The starting design was a 122-residue nanobody (VHH) that had no reliable predicted position on its target, a bacterial response regulator or possibly one domain of it.

Target sequence: MTEPIKILIVDDEEDFCFFVHKNLTNTGKFEVYVATNGKYGLELAQTKKPDMILLDLIMPDMSGDEVAQALKNNSETENIPITFLTALVTREDSSDGVMKKIGEKYFIAKPVRTLELVGAIVERLEGC

Starting nanobody: QVQLQESGGGLVQAGGSLRLSCAASGNTFRLKSMGWYRQAPGKEREFVAGIDIIGSTDYADSVKGRFTISRDNAKNTVYLQMNSLKPEDTAVYYCAVRSRSRERPSELTDYWGQGTQVTVSS

This is the structural model for those sequences.
Amino acid sequence: MTEPIKILIVDDEEDFCFFVHKNLTNTGKFEVYVATNGKYGLELAQTKKPDMILLDLIMPDMSGDEVAQALKNNSETENIPITFLTALVTREDSSDGVMKKIGEKYFIAKPVRTLELVGAIVERLEGC
Amino acid sequence: QVQLQESGGGLVQAGGSLRLSCAASGNTFRLKSMGWYRQAPGKEREFVAGIDIIGSTDYADSVKGRFTISRDNAKNTVYLQMNSLKPEDTAVYYCAVRSRSRERPSELTDYWGQGTQVTVSS
């Protein structure tokens, strides 16, 4: 039995956070934290030290890019892998799975199925 | 880097069982996918079993139903339980870290160690 993987979700869409939290928790493989704004997301990243952050790009007050930059500028959180989970990118029908790398950033298009999300999480962490 | 040490091999009669252990060093063991490989004399090293960071397992067809891979993250250890052993399972067994990143193609692990010899007599 392995220890659960700690996931922080930062996304202002409360219904989406609820369903991802529920679906990942129900696998028995993840411990999930939710922040519905960037400021709280930064606080949880530091206090909970998640293994990975799923981060939306479009949020009021503090964008996902601003959150990502703040995480990278803080020595306590700079090494936490980030994958953007957003409607701003389109899904490609390919055998390569759901996660794309564009420049130095990793993206998953919304919507995403739970099994696909789990696979992407594992892939991102194995690449670290 | 992760350092790996295999143990638990030996001589066993066909139909018997052995349990291999792989002790790992490093502070990120729980976030590493692990695998067992084997190499018989004169043959290439081949995949036997793997276990990922969420505990999902996969096996070579030749060992399915007979071998079981498991992990204990508290002890930084991977195990291979080998049941119903056959003479064709005779090999040196190695454990290794698996890398499956698309941006970084699988690299040879930093460590294959000396392995542990398993010999199955008829």

Nothing here was measured: the complexes were predicted, and effects on binding were judged from computed assessments of their interfaces. Numbering runs sequentially along each chain, without an antibody scheme. Every mutation was made in the binder and compared with the parent, the best design up to that point.

Trial 1 was S33R in CDR1, where the serine had no contacts that could be assigned. Following S33R, predicted affinity for the target rose sharply, and this variant became the parent. R33 only grazed target E126. A long, positive side chain near that glutamate may have helped orient the binder, though so light a contact hardly explained the size of the gain.

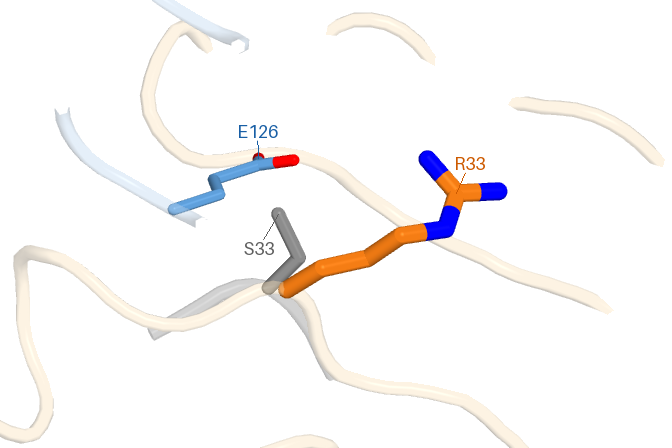
S33R beside target E126, with the old side chain in gray, the new one in orange and the target residue in blue. The close-ups each come from a single predicted structure, whose polar contacts are dashed; the text follows the consensus of the predictions, so the two can differ.

Trial 2, R33H, replaced the arginine that brushed target E126. With R33H, the binder likely ranked below the parent, so arginine stayed. The histidine hydrogen-bonded to E126 and packed against it, but binder I54 lost its contact with target F30, and binder R100 lost its hydrogen bond to the backbone of target G127. A closer local fit seemed to come at a cost to the other loops.

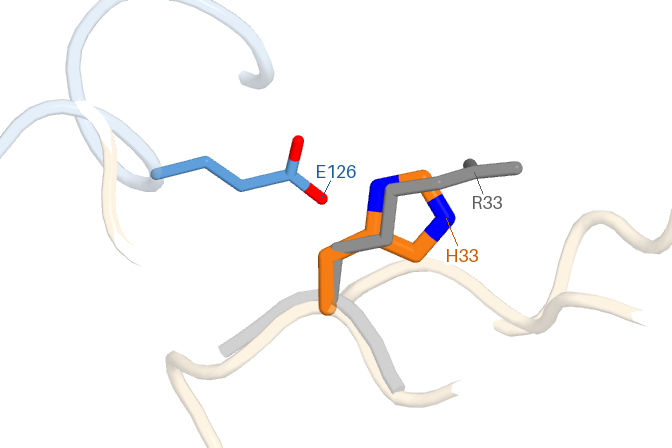
R33H, shown with target E126.

Trial 3 was S99A, at a CDR3 serine with no consistent target contact. Think of it as a large downgrade to predicted binding. The variant could not be placed reliably and was dropped. Target contacts did not explain this, although the missing hydroxyl may have supported the loop's shape.

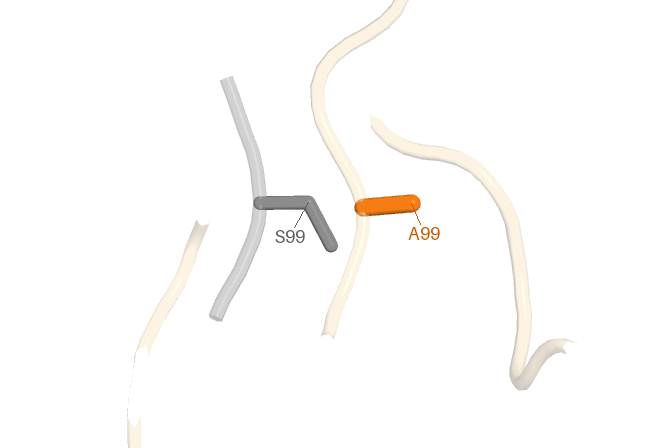
S99A, with no target residue near enough to draw.

Trial 4, I53V, shortened a CDR2 residue that lay against target I5, V122, L125 and E126 and hydrogen-bonded to E126 through its backbone. Incorporating I53V was predicted to reduce affinity greatly, and isoleucine was kept. Valine still touched V122 and E126, but the I5 and L125 contacts and the hydrogen bond were gone. A new hydrogen bond from binder K32 to the backbone of target C128 did not compensate. Isoleucine's extra carbon probably supplied the reach to fill this hydrophobic patch between strand and helix.

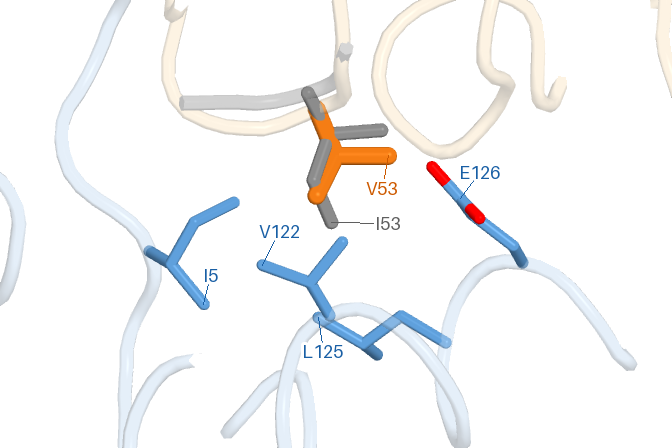
I53V among target I5, V122, L125 and E126.

Trial 5, L31G, removed a CDR1 side chain that rested on target L125. Upon this mutation, the complex was expected to form far less readily, so the parent stood. No dependable binding mode emerged. Glycine offers no side chain for packing and loosens the backbone, and either effect could have mattered.

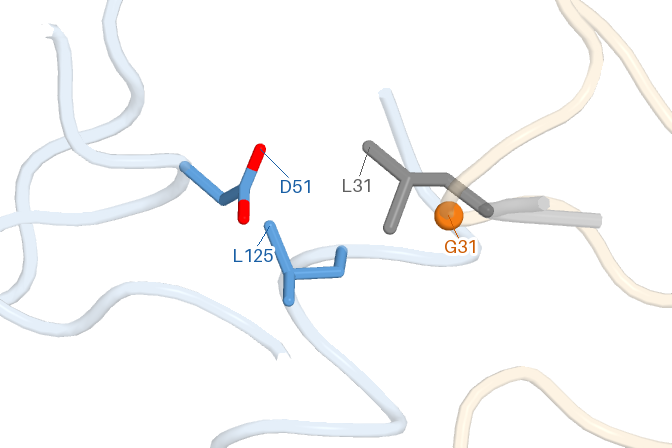
L31G near target D51 and L125.

Trial 6, L31E, exchanged the same leucine on target L125 for an acid. Carrying L31E, the binder had a much weaker modelled interaction than the parent, and leucine remained. The variant's placement was uncertain. A carboxylate was probably a poor partner for hydrophobic L125, and nearby target D51 may have repelled it.

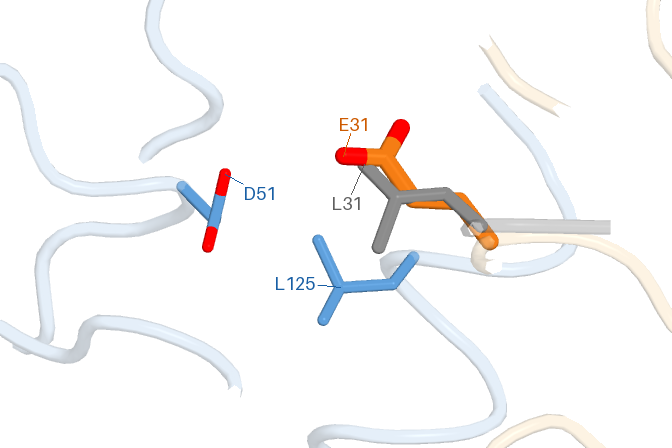
L31E, with target D51 and L125 alongside.

Trial 7, R33N, put a neutral amide in place of the arginine at the edge of target E126. Predicted affinity fell steeply relative to the parent, and the mutation was discarded. The binder had no well-defined position on the target. Asparagine lacks arginine's reach and charge, which may be what this site needed.

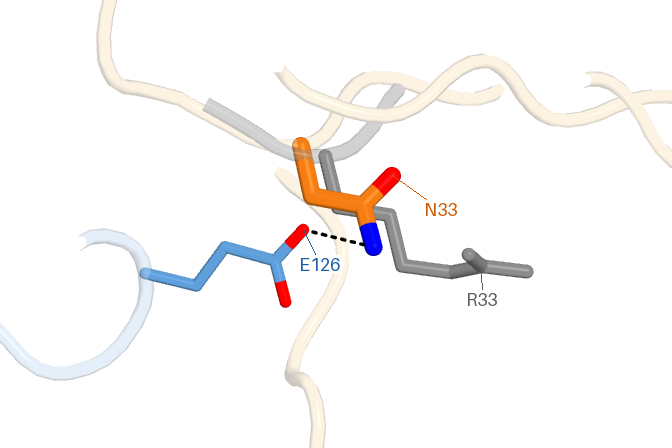
R33N next to target E126.

Trial 8 was L108M, at a CDR3 leucine lying against target G127. With L108M, the binder likely ranked above the parent, and the mutation was carried forward with S33R. Methionine kept the G127 contact, while binder framework residue R71 gained one with target T2. A flexible, unbranched side chain may have settled more easily against the end of the helix, where glycine leaves the backbone exposed.

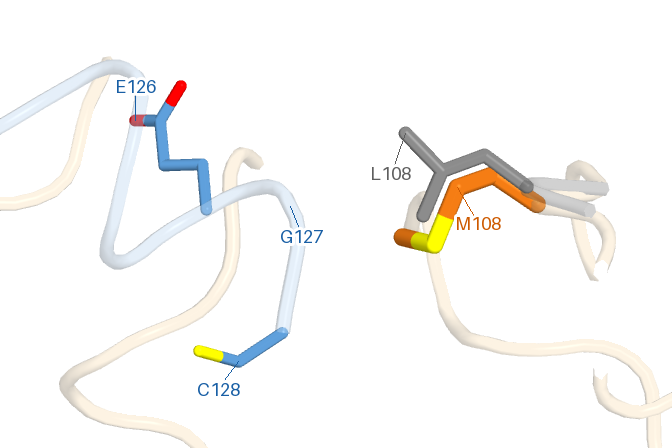
L108M beside target E126, G127 and C128.

Trial 9, D110L, changed a CDR3 aspartate that made no lasting contact with the target. It amounted to a roughly neutral mutation for predicted binding and was not adopted. Leucine found no regular partner on the target either, suggesting that the charge here mattered little to the interface.

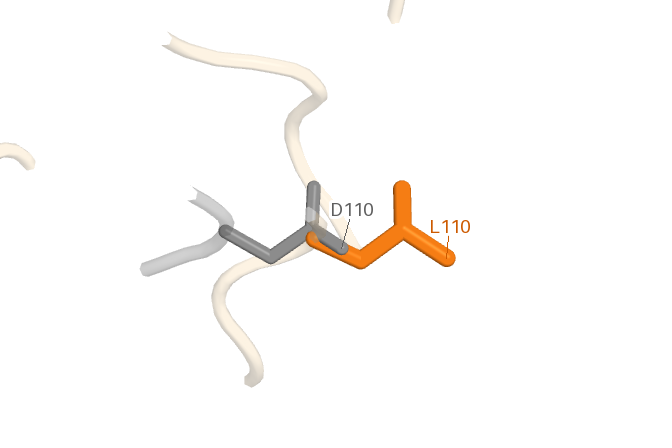
D110L, with no target residue within drawing distance.

Trial 10 was I54R in CDR2. The isoleucine packed against target K29 and V122, and its backbone hydrogen-bonded to K29. Introducing arginine cut computed affinity severely, so I54 stayed. No convincing arrangement of the complex was found. Arginine probably suited the nonpolar surface of V122 poorly while bringing a positive charge close to K29.

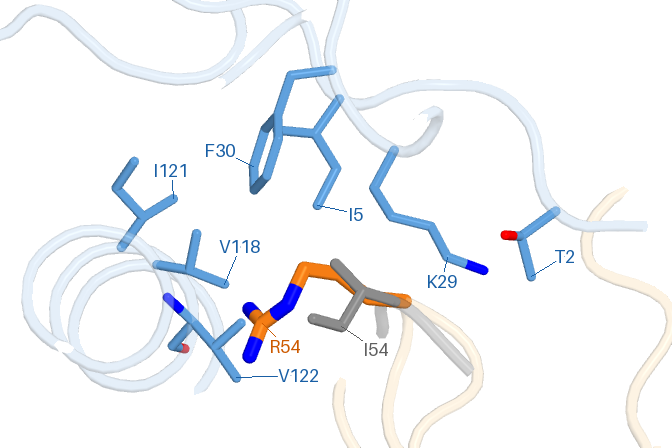
I54R overlaid on the parent's pose, with target residues including I5, K29, F30 and V122.

Trial 11, T28S, trimmed a methyl group from a CDR1 residue with no persistent target contact. Upon T28S, the complex was predicted to form more readily, and this variant became the parent. Serine had no stable contact of its own, but binder L31 regained the packing on target L125 seen in an earlier parent. The benefit was probably indirect, perhaps through a shift in how CDR1 sat.

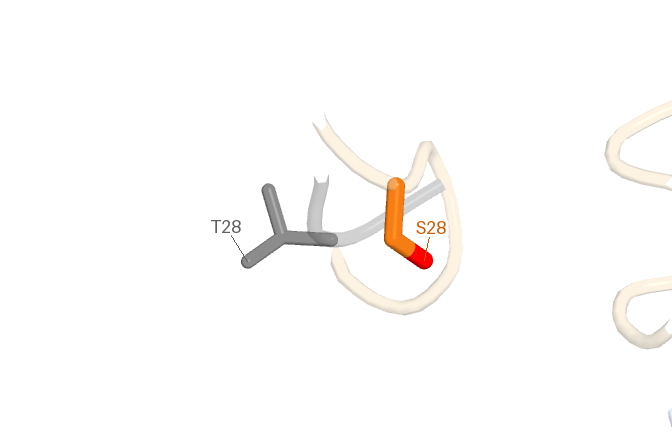
T28S, with no target residue close enough to show.

Trial 12, R33S, restored the original serine where arginine now packed against target E126. Carrying R33S, the binder was predicted to interact far more weakly than the parent, so R33 was retained. Serine touched E126 and hydrogen-bonded to it, and binder R30 gained a salt bridge with target E3. However, binder L31 came off target L125, and binder I53 lost both its packing and its backbone hydrogen bond with E126. As with histidine, a local hydrogen bond came with losses elsewhere, suggesting that arginine helped seat the whole interface.

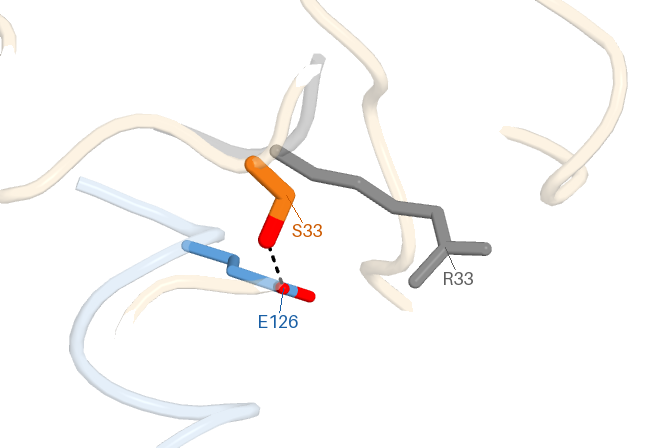
R33S, drawn with target E126.

Trial 13, L31I, substituted an isomer for the leucine that now contacted target D51 and L125. With L31I, the binder likely ranked far below the parent, which was kept. The variant had no trustworthy placement. Isoleucine is similarly hydrophobic but branches closer to the backbone, so this result, with those for glycine and glutamate, suggested that leucine's shape mattered.

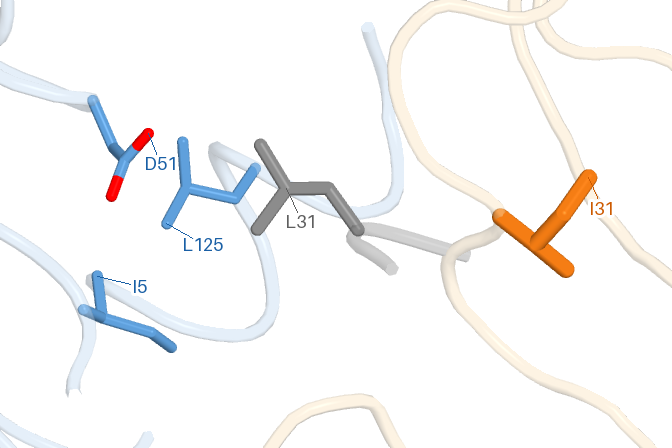
L31I superimposed on the parent's pose, near target I5, D51 and L125.

Trial 14 was I53K. The isoleucine still sat among target I5, V122, L125 and E126, with its backbone hydrogen-bonded to E126. Incorporating lysine was expected to lower affinity drastically, and it was not carried forward. The binding mode was left unresolved, plausibly because burying a charge in this patch cost more than attraction to E126 could repay. Together with valine, it pointed to a need for both nonpolar character and sufficient size.

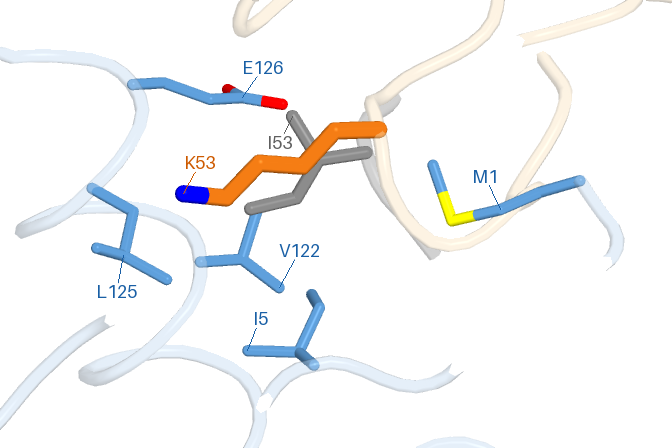
I53K laid onto the parent's pose, with target M1, I5, V122, L125 and E126.

Trial 15, R30S, replaced a CDR1 arginine that formed a salt bridge with target D51. Think of R30S as a major downgrade to modelled binding, which left the parent in place. The binder no longer had a clear position. Short, neutral serine could not reproduce the salt bridge, which may have anchored CDR1.

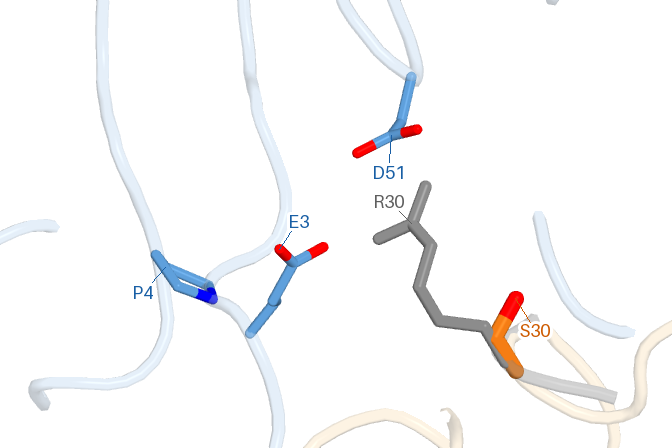
R30S near target E3, P4 and D51.

Trial 16, G55L, added a side chain at a CDR2 position with no sustained target contact. Upon G55L, the complex was predicted to form much less readily, and glycine stayed. Leucine reached target T2, but binder D52 lost its packing against target V122. The added bulk, or the loss of glycine's backbone freedom, probably disturbed the loop.

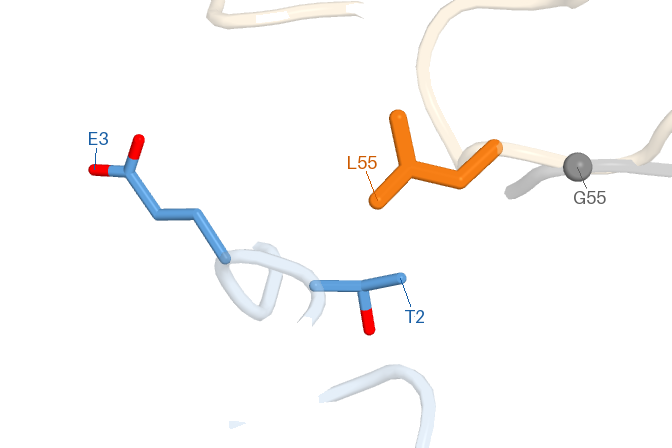
G55L beside target T2 and E3.

The best design overall was the one from trial 11, carrying T28S, S33R and L108M. It was predicted to bind far better than the start, with a confidently modelled interface.

Final nanobody: QVQLQESGGGLVQAGGSLRLSCAASGNSFRLKRMGWYRQAPGKEREFVAGIDIIGSTDYADSVKGRFTISRDNAKNTVYLQMNSLKPEDTAVYYCAVRSRSRERPSEMTDYWGQGTQVTVSS

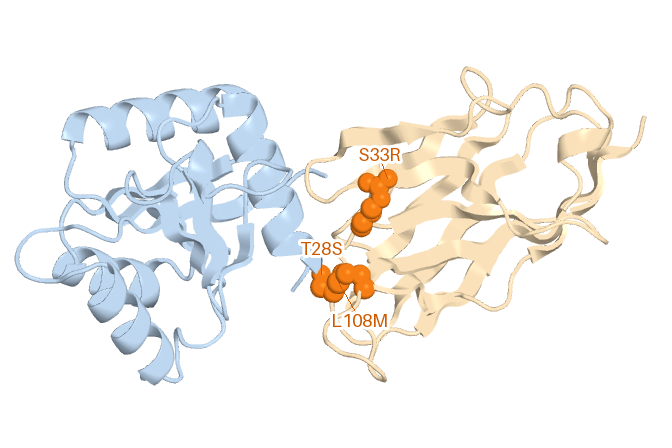
The whole final complex, with the target in pale blue, the binder in pale orange and the side chains that differ from the start as orange spheres.

The predictions favored a binder that covered the target's hydrophobic patch with closely fitting aliphatic side chains. That meant isoleucine at 53 against target I5, V122, L125 and E126, isoleucine at 54 against target K29, F30 and V122, and leucine at 31 against target D51 and L125. The backbones of I53 and I54 added hydrogen bonds to target E126 and K29, respectively. Around that core, the models favored arginine at 30 for a salt bridge with target D51, and arginine at 33 against target E126. At target G127, methionine was preferred to leucine at binder position 108, while binder R100 hydrogen-bonded to the G127 backbone. Binder D52 touched target V122 despite lying near the like charge of E126, but neither D52 nor R100 was varied.

Away from direct contact, the predictions favored serine at binder positions 28 and 99 and glycine at 55. They argued against putting charges at 31, 53 or 54, shrinking or reshaping L31 and I53, replacing R30 or R33 with shorter polar residues, and accepting a new local contact at the expense of the central packing.